Side-chain substitutions in a nanobody directed at a transthyretin-like protein

The target is a transthyretin/hydroxyisourate hydrolase domain-containing protein from Pseudomonadota.

Target sequence: MKSISSHVLDGVRGSDAIGLRVSAYRLAATGEKSKIVEVQTDRSGRLTIEVDPCDDDSETRYEFVFHSREYFAEHALDGLKSPIHETVIRLDLSEVETCCHVPIIMSPHTYSTWWSSSDR

Starting nanobody, numbered sequentially along the chain: QVQLVESGGGLVQAGGSLRLSCAASGYTFGLKMRGWFRQAPGKEREGVAAMNLKFGLKLYADSVKGRFTISRDKGKNTVYLQMDSLKPEDTATYYCAATDSYDFWNRVKHWGQGTQVTVSS

The predicted pose of the binder on its target:
Amino acid sequence: MKSISSHVLDGVRGSDAIGLRVSAYRLAATGEKSKIVEVQTDRSGRLTIEVDPCDDDSETRYEFVFHSREYFAEHALDGLKSPIHETVIRLDLSEVETCCHVPIIMSPHTYSTWWSSSDR
Amino acid sequence: QVQLVESGGGLVQAGGSLRLSCAASGYTFGLKMRGWFRQAPGKEREGVAAMNLKFGLKLYADSVKGRFTISRDKGKNTVYLQMDSLKPEDTATYYCAATDSYDFWNRVKHWGQGTQVTVSS
């Protein structure tokens, strides 16, 4: 099992992004994209999932879709008009031993993300 | 059409362990996720653990992470919840649940009848 976690920050209000919908997909080497889970960030703007990579190969990828426009619209921040509809992070877990933490700070016009081997 | 039957609940001392089982019968084709909710007296029902039936992806509530483990026996169409290091706060009725959606926390389609877990101090 490998742990994938995130902490989502609202870059407009300077707060945790609570209740943000995130969809996760597994991409097979064949190009097949399969939805595997959908969750919302918790009251601290966080999520964690555990993935079983036992049937993965070297070309398997995981894709996380952060539904950012939906979030800003629900908070009446969509009046800033941005073509950024959602933020997508595609991960290669083959090099991850146990934990992959992928925080994100987002606004309608920009986002920043990074990763670490430990949850912060 | 789908029936979920929980077993394994009971009374246990704090620090102890229990293993809950949820057997599914009937037409289970199309189910995507199975898992567990719980409801303590006077509280809202809350998600505990869930798994994707195809890819083995697992979710846990923060309050149980590291103490509870969801698993399954594909041959018996049964999902398990191993509960270790139990606390009085874990006292609740535990419901197994299933859905044909990937949004397990919000789109449960089938519920079990529930099994009581009581953790004494």

All structures and binding effects described here are predicted by computation, and none has been measured in the laboratory.

The first variant carries N106F in CDR3, where the asparagine only grazes target Q40. It is predicted to bind far more loosely than the starting design, which serves as the template until a variant improves on it. No reliable pose emerges, perhaps because a phenyl ring offers no hydrogen-bonding partner to the glutamine amide.

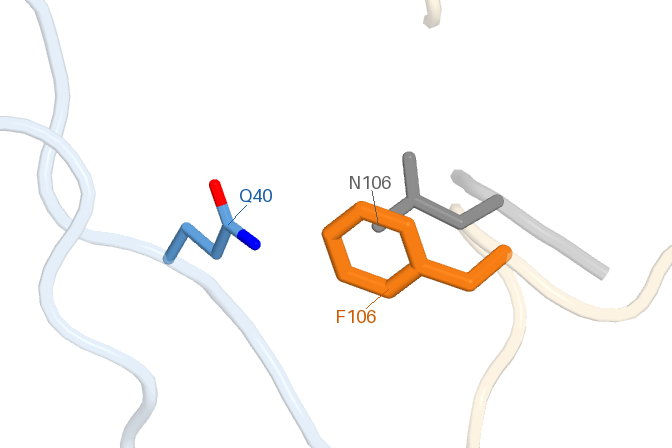
N106F beside target Q40, with the old side chain gray, the new one orange and target residues blue. In every panel, a dashed line is a polar contact in that particular model; the text goes by what most predictions agree on, which may be fewer bonds.

F104I replaces a CDR3 ring that makes marginal contact with target E38. Swapped into the template, it impairs predicted binding and leaves the pose uncertain. So slight a contact explains little, although the ring may help to shape the loop.

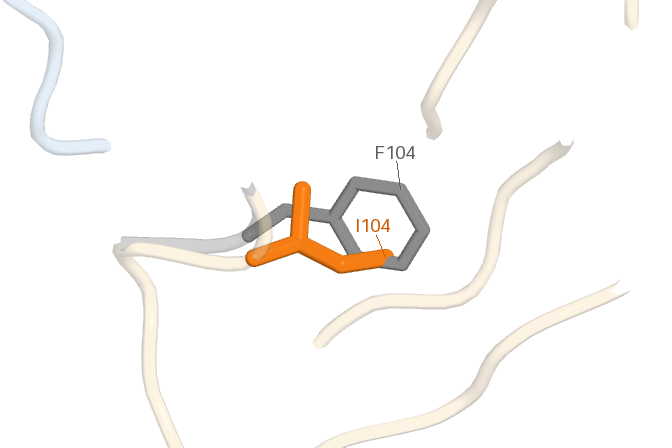
F104I overlaid on the template's pose, with no target residue near enough to draw.

N52 in CDR2 hydrogen-bonds to the backbone of target I36. When N52E is introduced, predicted binding is greatly weakened, and the nanobody has no dependable placement. Glutamate is longer, charged and unable to donate a hydrogen bond, so it probably cannot take over the amide's role.

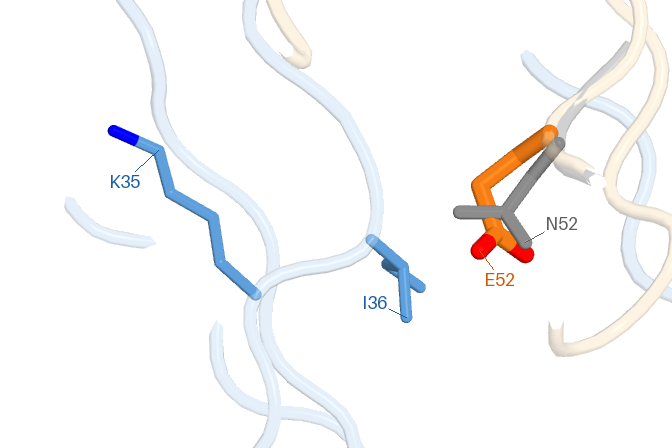
N52E on the template's pose, with target K35 and I36.

L59, also in CDR2, rests on target V37, V39 and I49. With L59T, the nanobody becomes a much weaker binder in the model, without a well-defined complex. A short, polar threonine would likely cover these three hydrophobic strand residues poorly.

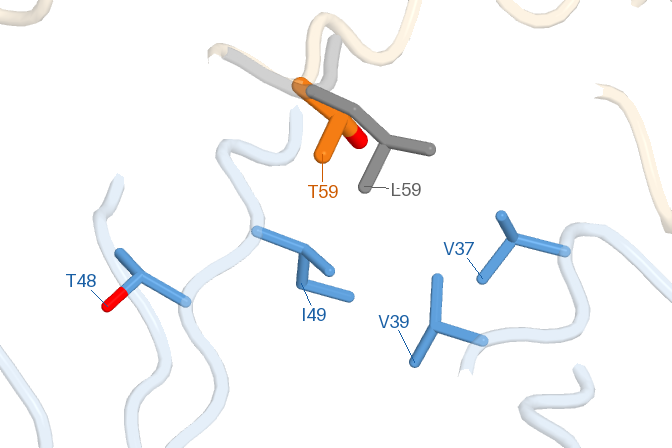
L59T on the template's pose, with target V37, V39, T48 and I49.

The next substitution is D103Y, at a CDR3 aspartate lying close to the like charge of target E38. The variant is predicted to bind far more loosely, and its docking is unresolved. Any relief from repulsion appears to be outweighed, possibly by the bulk of the ring or the loss of something aspartate provides.

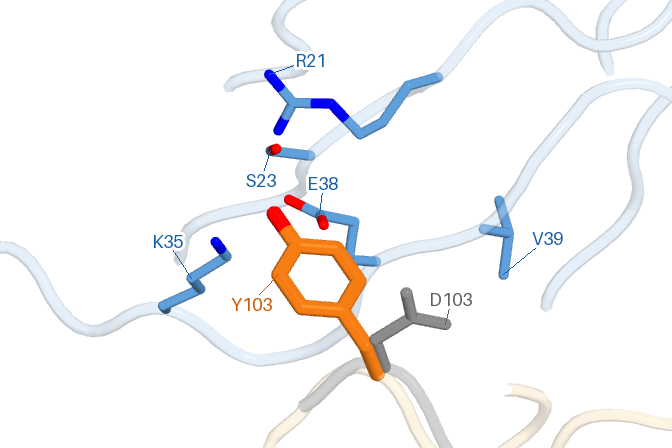
D103Y on the template's pose, with target R21, S23, K35, E38 and V39.

F55 in CDR2 lies against target R26, S34 and I36. The F55M change severely impairs computed binding, and no trustworthy pose remains. Methionine is hydrophobic, but it lacks the flat, rigid face that seems to span these residues.

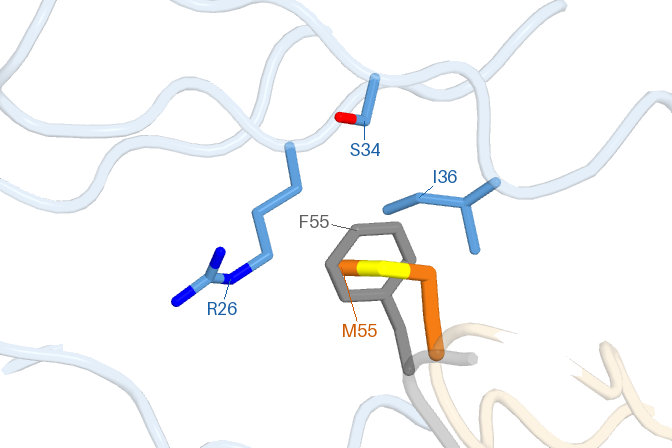
F55M, with target R26, S34 and I36.

D103E lengthens the acidic side chain near target E38 by one carbon. When it is introduced, predicted binding is greatly weakened and the complex is poorly defined. Keeping the charge is evidently insufficient, which suggests that the short reach of aspartate matters.

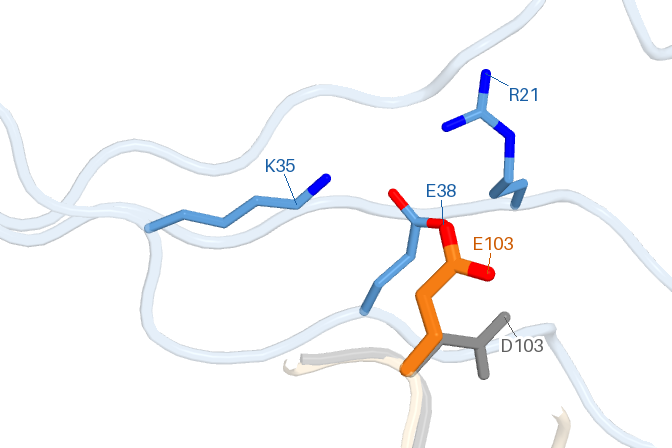
D103E on the template's pose, with target R21, K35 and E38.

M33 in CDR1 packs against target V37. Exchanging it for tryptophan, M33W, gives a much weaker predicted binder with no settled orientation. The rigid indole may be too large for a space that flexible methionine can adapt to.

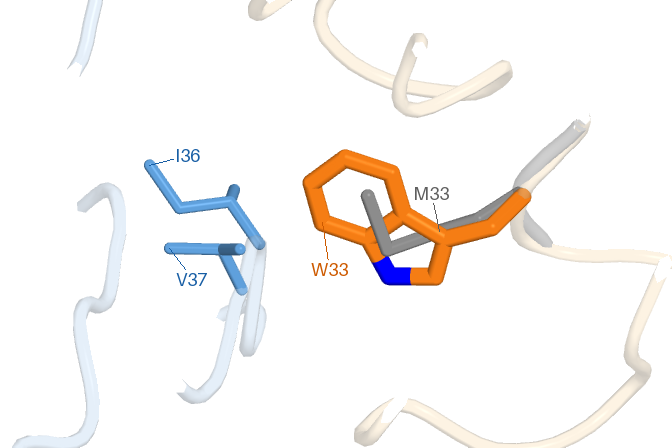
M33W on the template's pose, with target I36 and V37.

Y102T alters a CDR3 residue that lies along target K35, I36 and V37 and shares a backbone hydrogen bond with E38. The variant is modelled as a far looser binder and cannot be placed reliably. Threonine could in principle keep the backbone bond, so lost ring packing is the likelier cause.

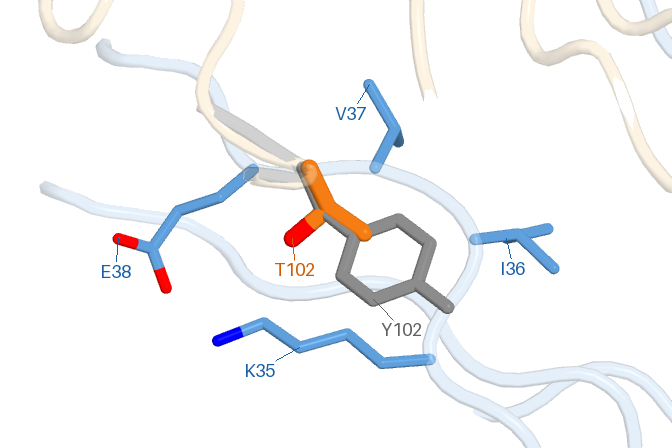
Y102T on the template's pose, with target K35, I36, V37 and E38.

K109, late in CDR3, has no persistent contact with the target. In the template, K109L sharply impairs predicted binding and yields no credible pose. The contacts do not explain this, and an indirect effect on the loop is only a possibility.

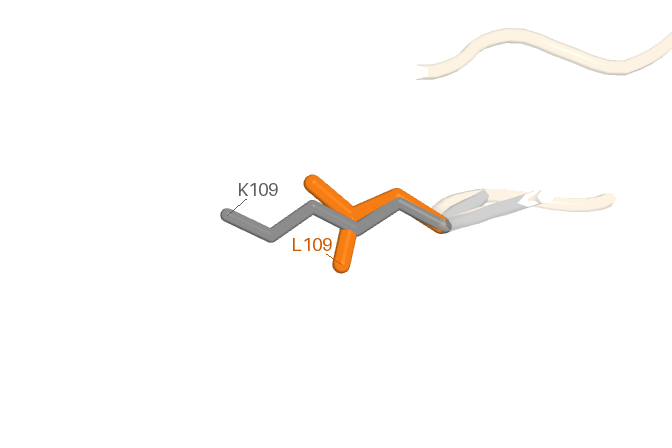
K109L on the template's pose, with no target residue near enough to draw.

K58 in CDR2 touches target M1 and forms a backbone-to-backbone hydrogen bond with E50. When K58R is introduced, predicted binding improves, and this variant becomes the template. Arginine keeps the charge and both contacts while adding no new ones. Its broader guanidinium group may sit better against M1, but the contacts leave the gain unexplained.

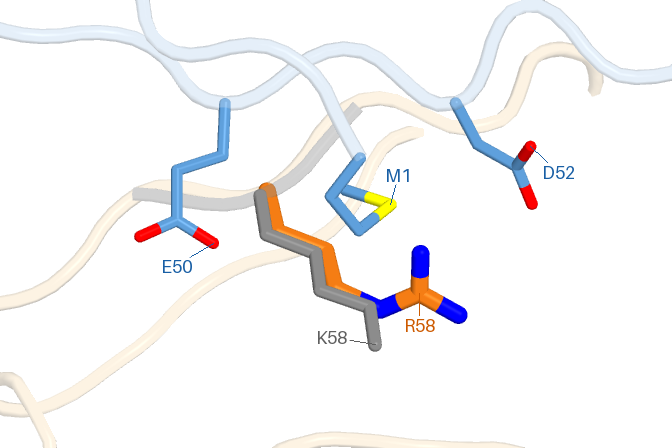
K58R, with target M1, E50 and D52.

F55L places a branched aliphatic side chain where the ring meets target R26, S34 and I36. The result is a much weaker predicted binder than the new template, with an uncertain pose. Together with methionine, leucine suggests that this site needs aromatic shape as well as hydrophobicity.

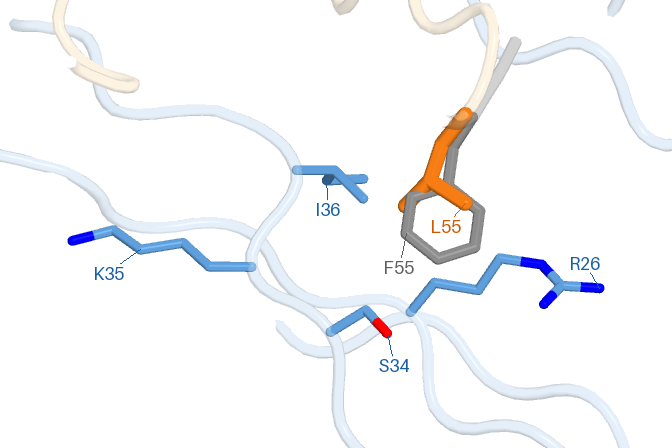
F55L, with target R26, S34, K35 and I36.

L57W enlarges a CDR2 residue that packs against target I36, V37 and I49. This variant is computed to bind far more loosely, and no convincing complex forms. Although the surface is hydrophobic, there is probably too little room for an indole between the two proteins.

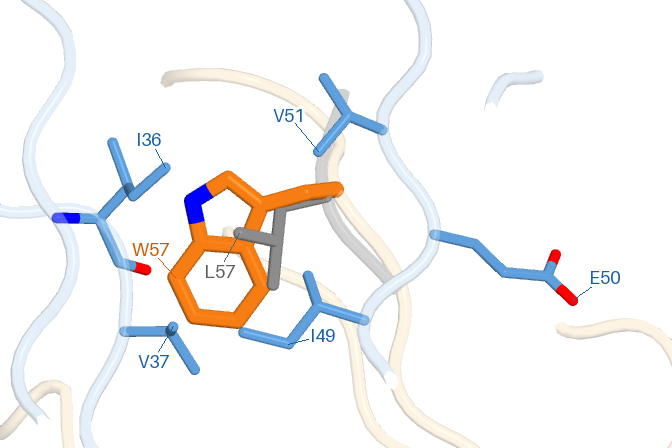
L57W on the template's pose, with target I36, V37, I49, E50 and V51.

In the current template, D103 packs against target E38 as well as lying near its charge. The neutralizing change D103Q severely impairs predicted binding and leaves the placement in doubt. Tyrosine, glutamate and glutamine are all larger than aspartate, so a tight fit or a role in loop geometry could account for all three results.

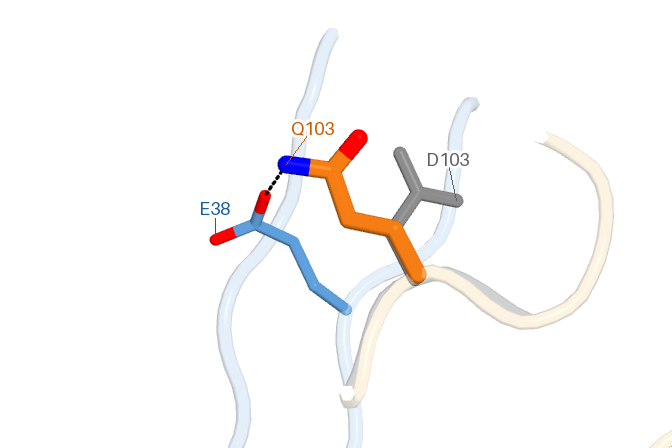
D103Q, with target E38.

N106R revisits the asparagine that brushes target Q40. When it is introduced, predicted binding improves, and the substitution joins K58R in the template. R106 both packs against Q40 and hydrogen-bonds to it, while the nanobody's D103 gains its own hydrogen bond to Q40. Arginine seems to combine the necessary reach with the donor groups that phenylalanine lacks.

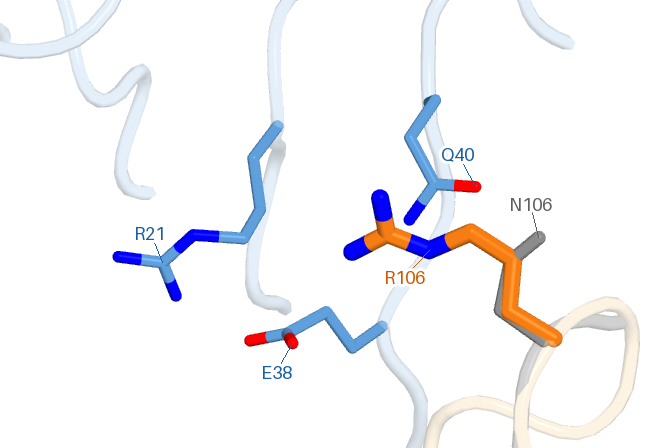
N106R, with target R21, E38 and Q40.

R106P puts proline in place of that arginine, which packs and hydrogen-bonds with target Q40. The nanobody ends up a much weaker binder in the prediction, with no reliable pose. Proline cannot donate the hydrogen bond, and its constrained backbone may also distort CDR3.

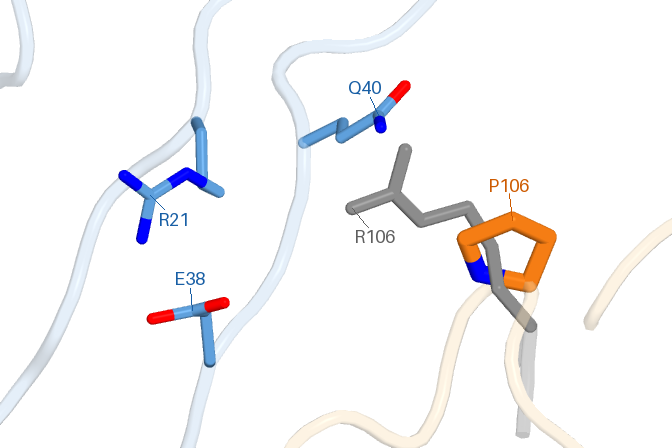
R106P, with target R21, E38 and Q40.

K54R changes a CDR2 lysine that only just reaches target E32. The variant is predicted to bind about as tightly as the template, so it is not carried forward. R54 does form a salt bridge with E32, but such a pair may gain little if it is exposed to competing water.

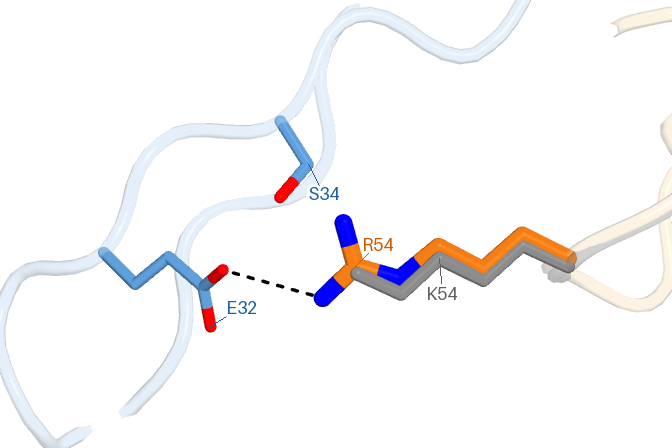
K54R, with target E32 and S34.

L57A trims the leucine lying against target I36, V37 and I49 to a methyl group. This change greatly boosts predicted binding and is retained. A57 touches only I36, and the nanobody's G56 loses a backbone hydrogen bond with target D52, while its N52 gains packing against I36. Read alongside the tryptophan result, this suggests a crowded position where a small side chain lets CDR2 settle more favorably.

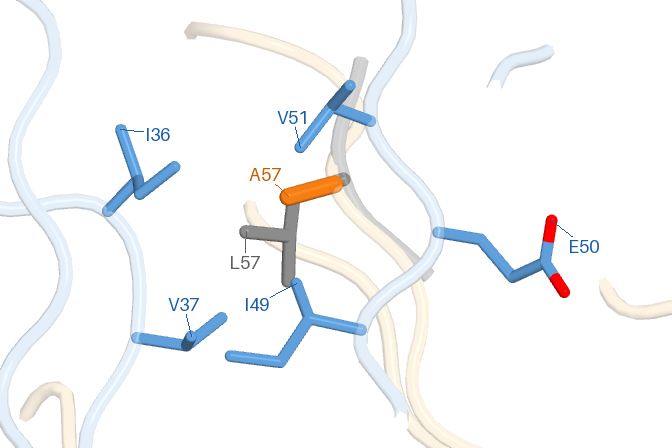
L57A, with target I36, V37, I49, E50 and V51.

The best design overall combines K58R, N106R and L57A. It is predicted to bind far better than the starting nanobody, and its interface is modelled with confidence.

Final sequence: QVQLVESGGGLVQAGGSLRLSCAASGYTFGLKMRGWFRQAPGKEREGVAAMNLKFGARLYADSVKGRFTISRDKGKNTVYLQMDSLKPEDTATYYCAATDSYDFWRRVKHWGQGTQVTVSS

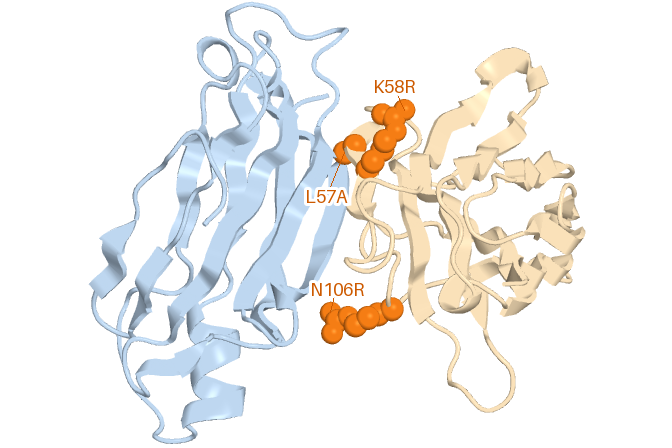
The final complex, with the target pale blue, the nanobody pale orange and the side chains that differ from the start as orange spheres.

The predictions favor a binder that covers the target's hydrophobic strand residues I36, V37, V39 and I49 with closely fitted side chains. On the nanobody, this means aromatic rings at F55 and Y102, an aliphatic leucine at 59, a flexible methionine at 33 and a small alanine at 57. The polar contacts come from N52 to the backbone of target I36, from the main chain of R58 and Y102 to target E50 and E38, and from D103 and R106 to target Q40. Arginine is preferred to lysine at 58, and it is the best residue tried at 106 despite lying near the like charge of target R21.

The predictions disfavor tryptophan at 33 or 57, threonine at 59 or 102, methionine or leucine at 55, glutamate at 52, and phenylalanine or proline at 106. They also favor leaving D103, F104 and K109 alone, although the first sits beside a like charge and the others have little or no target contact. On this surface, fit appears to matter more than the amount of contact, since an added salt bridge leaves predicted binding about the same and the largest gain comes from making a side chain smaller.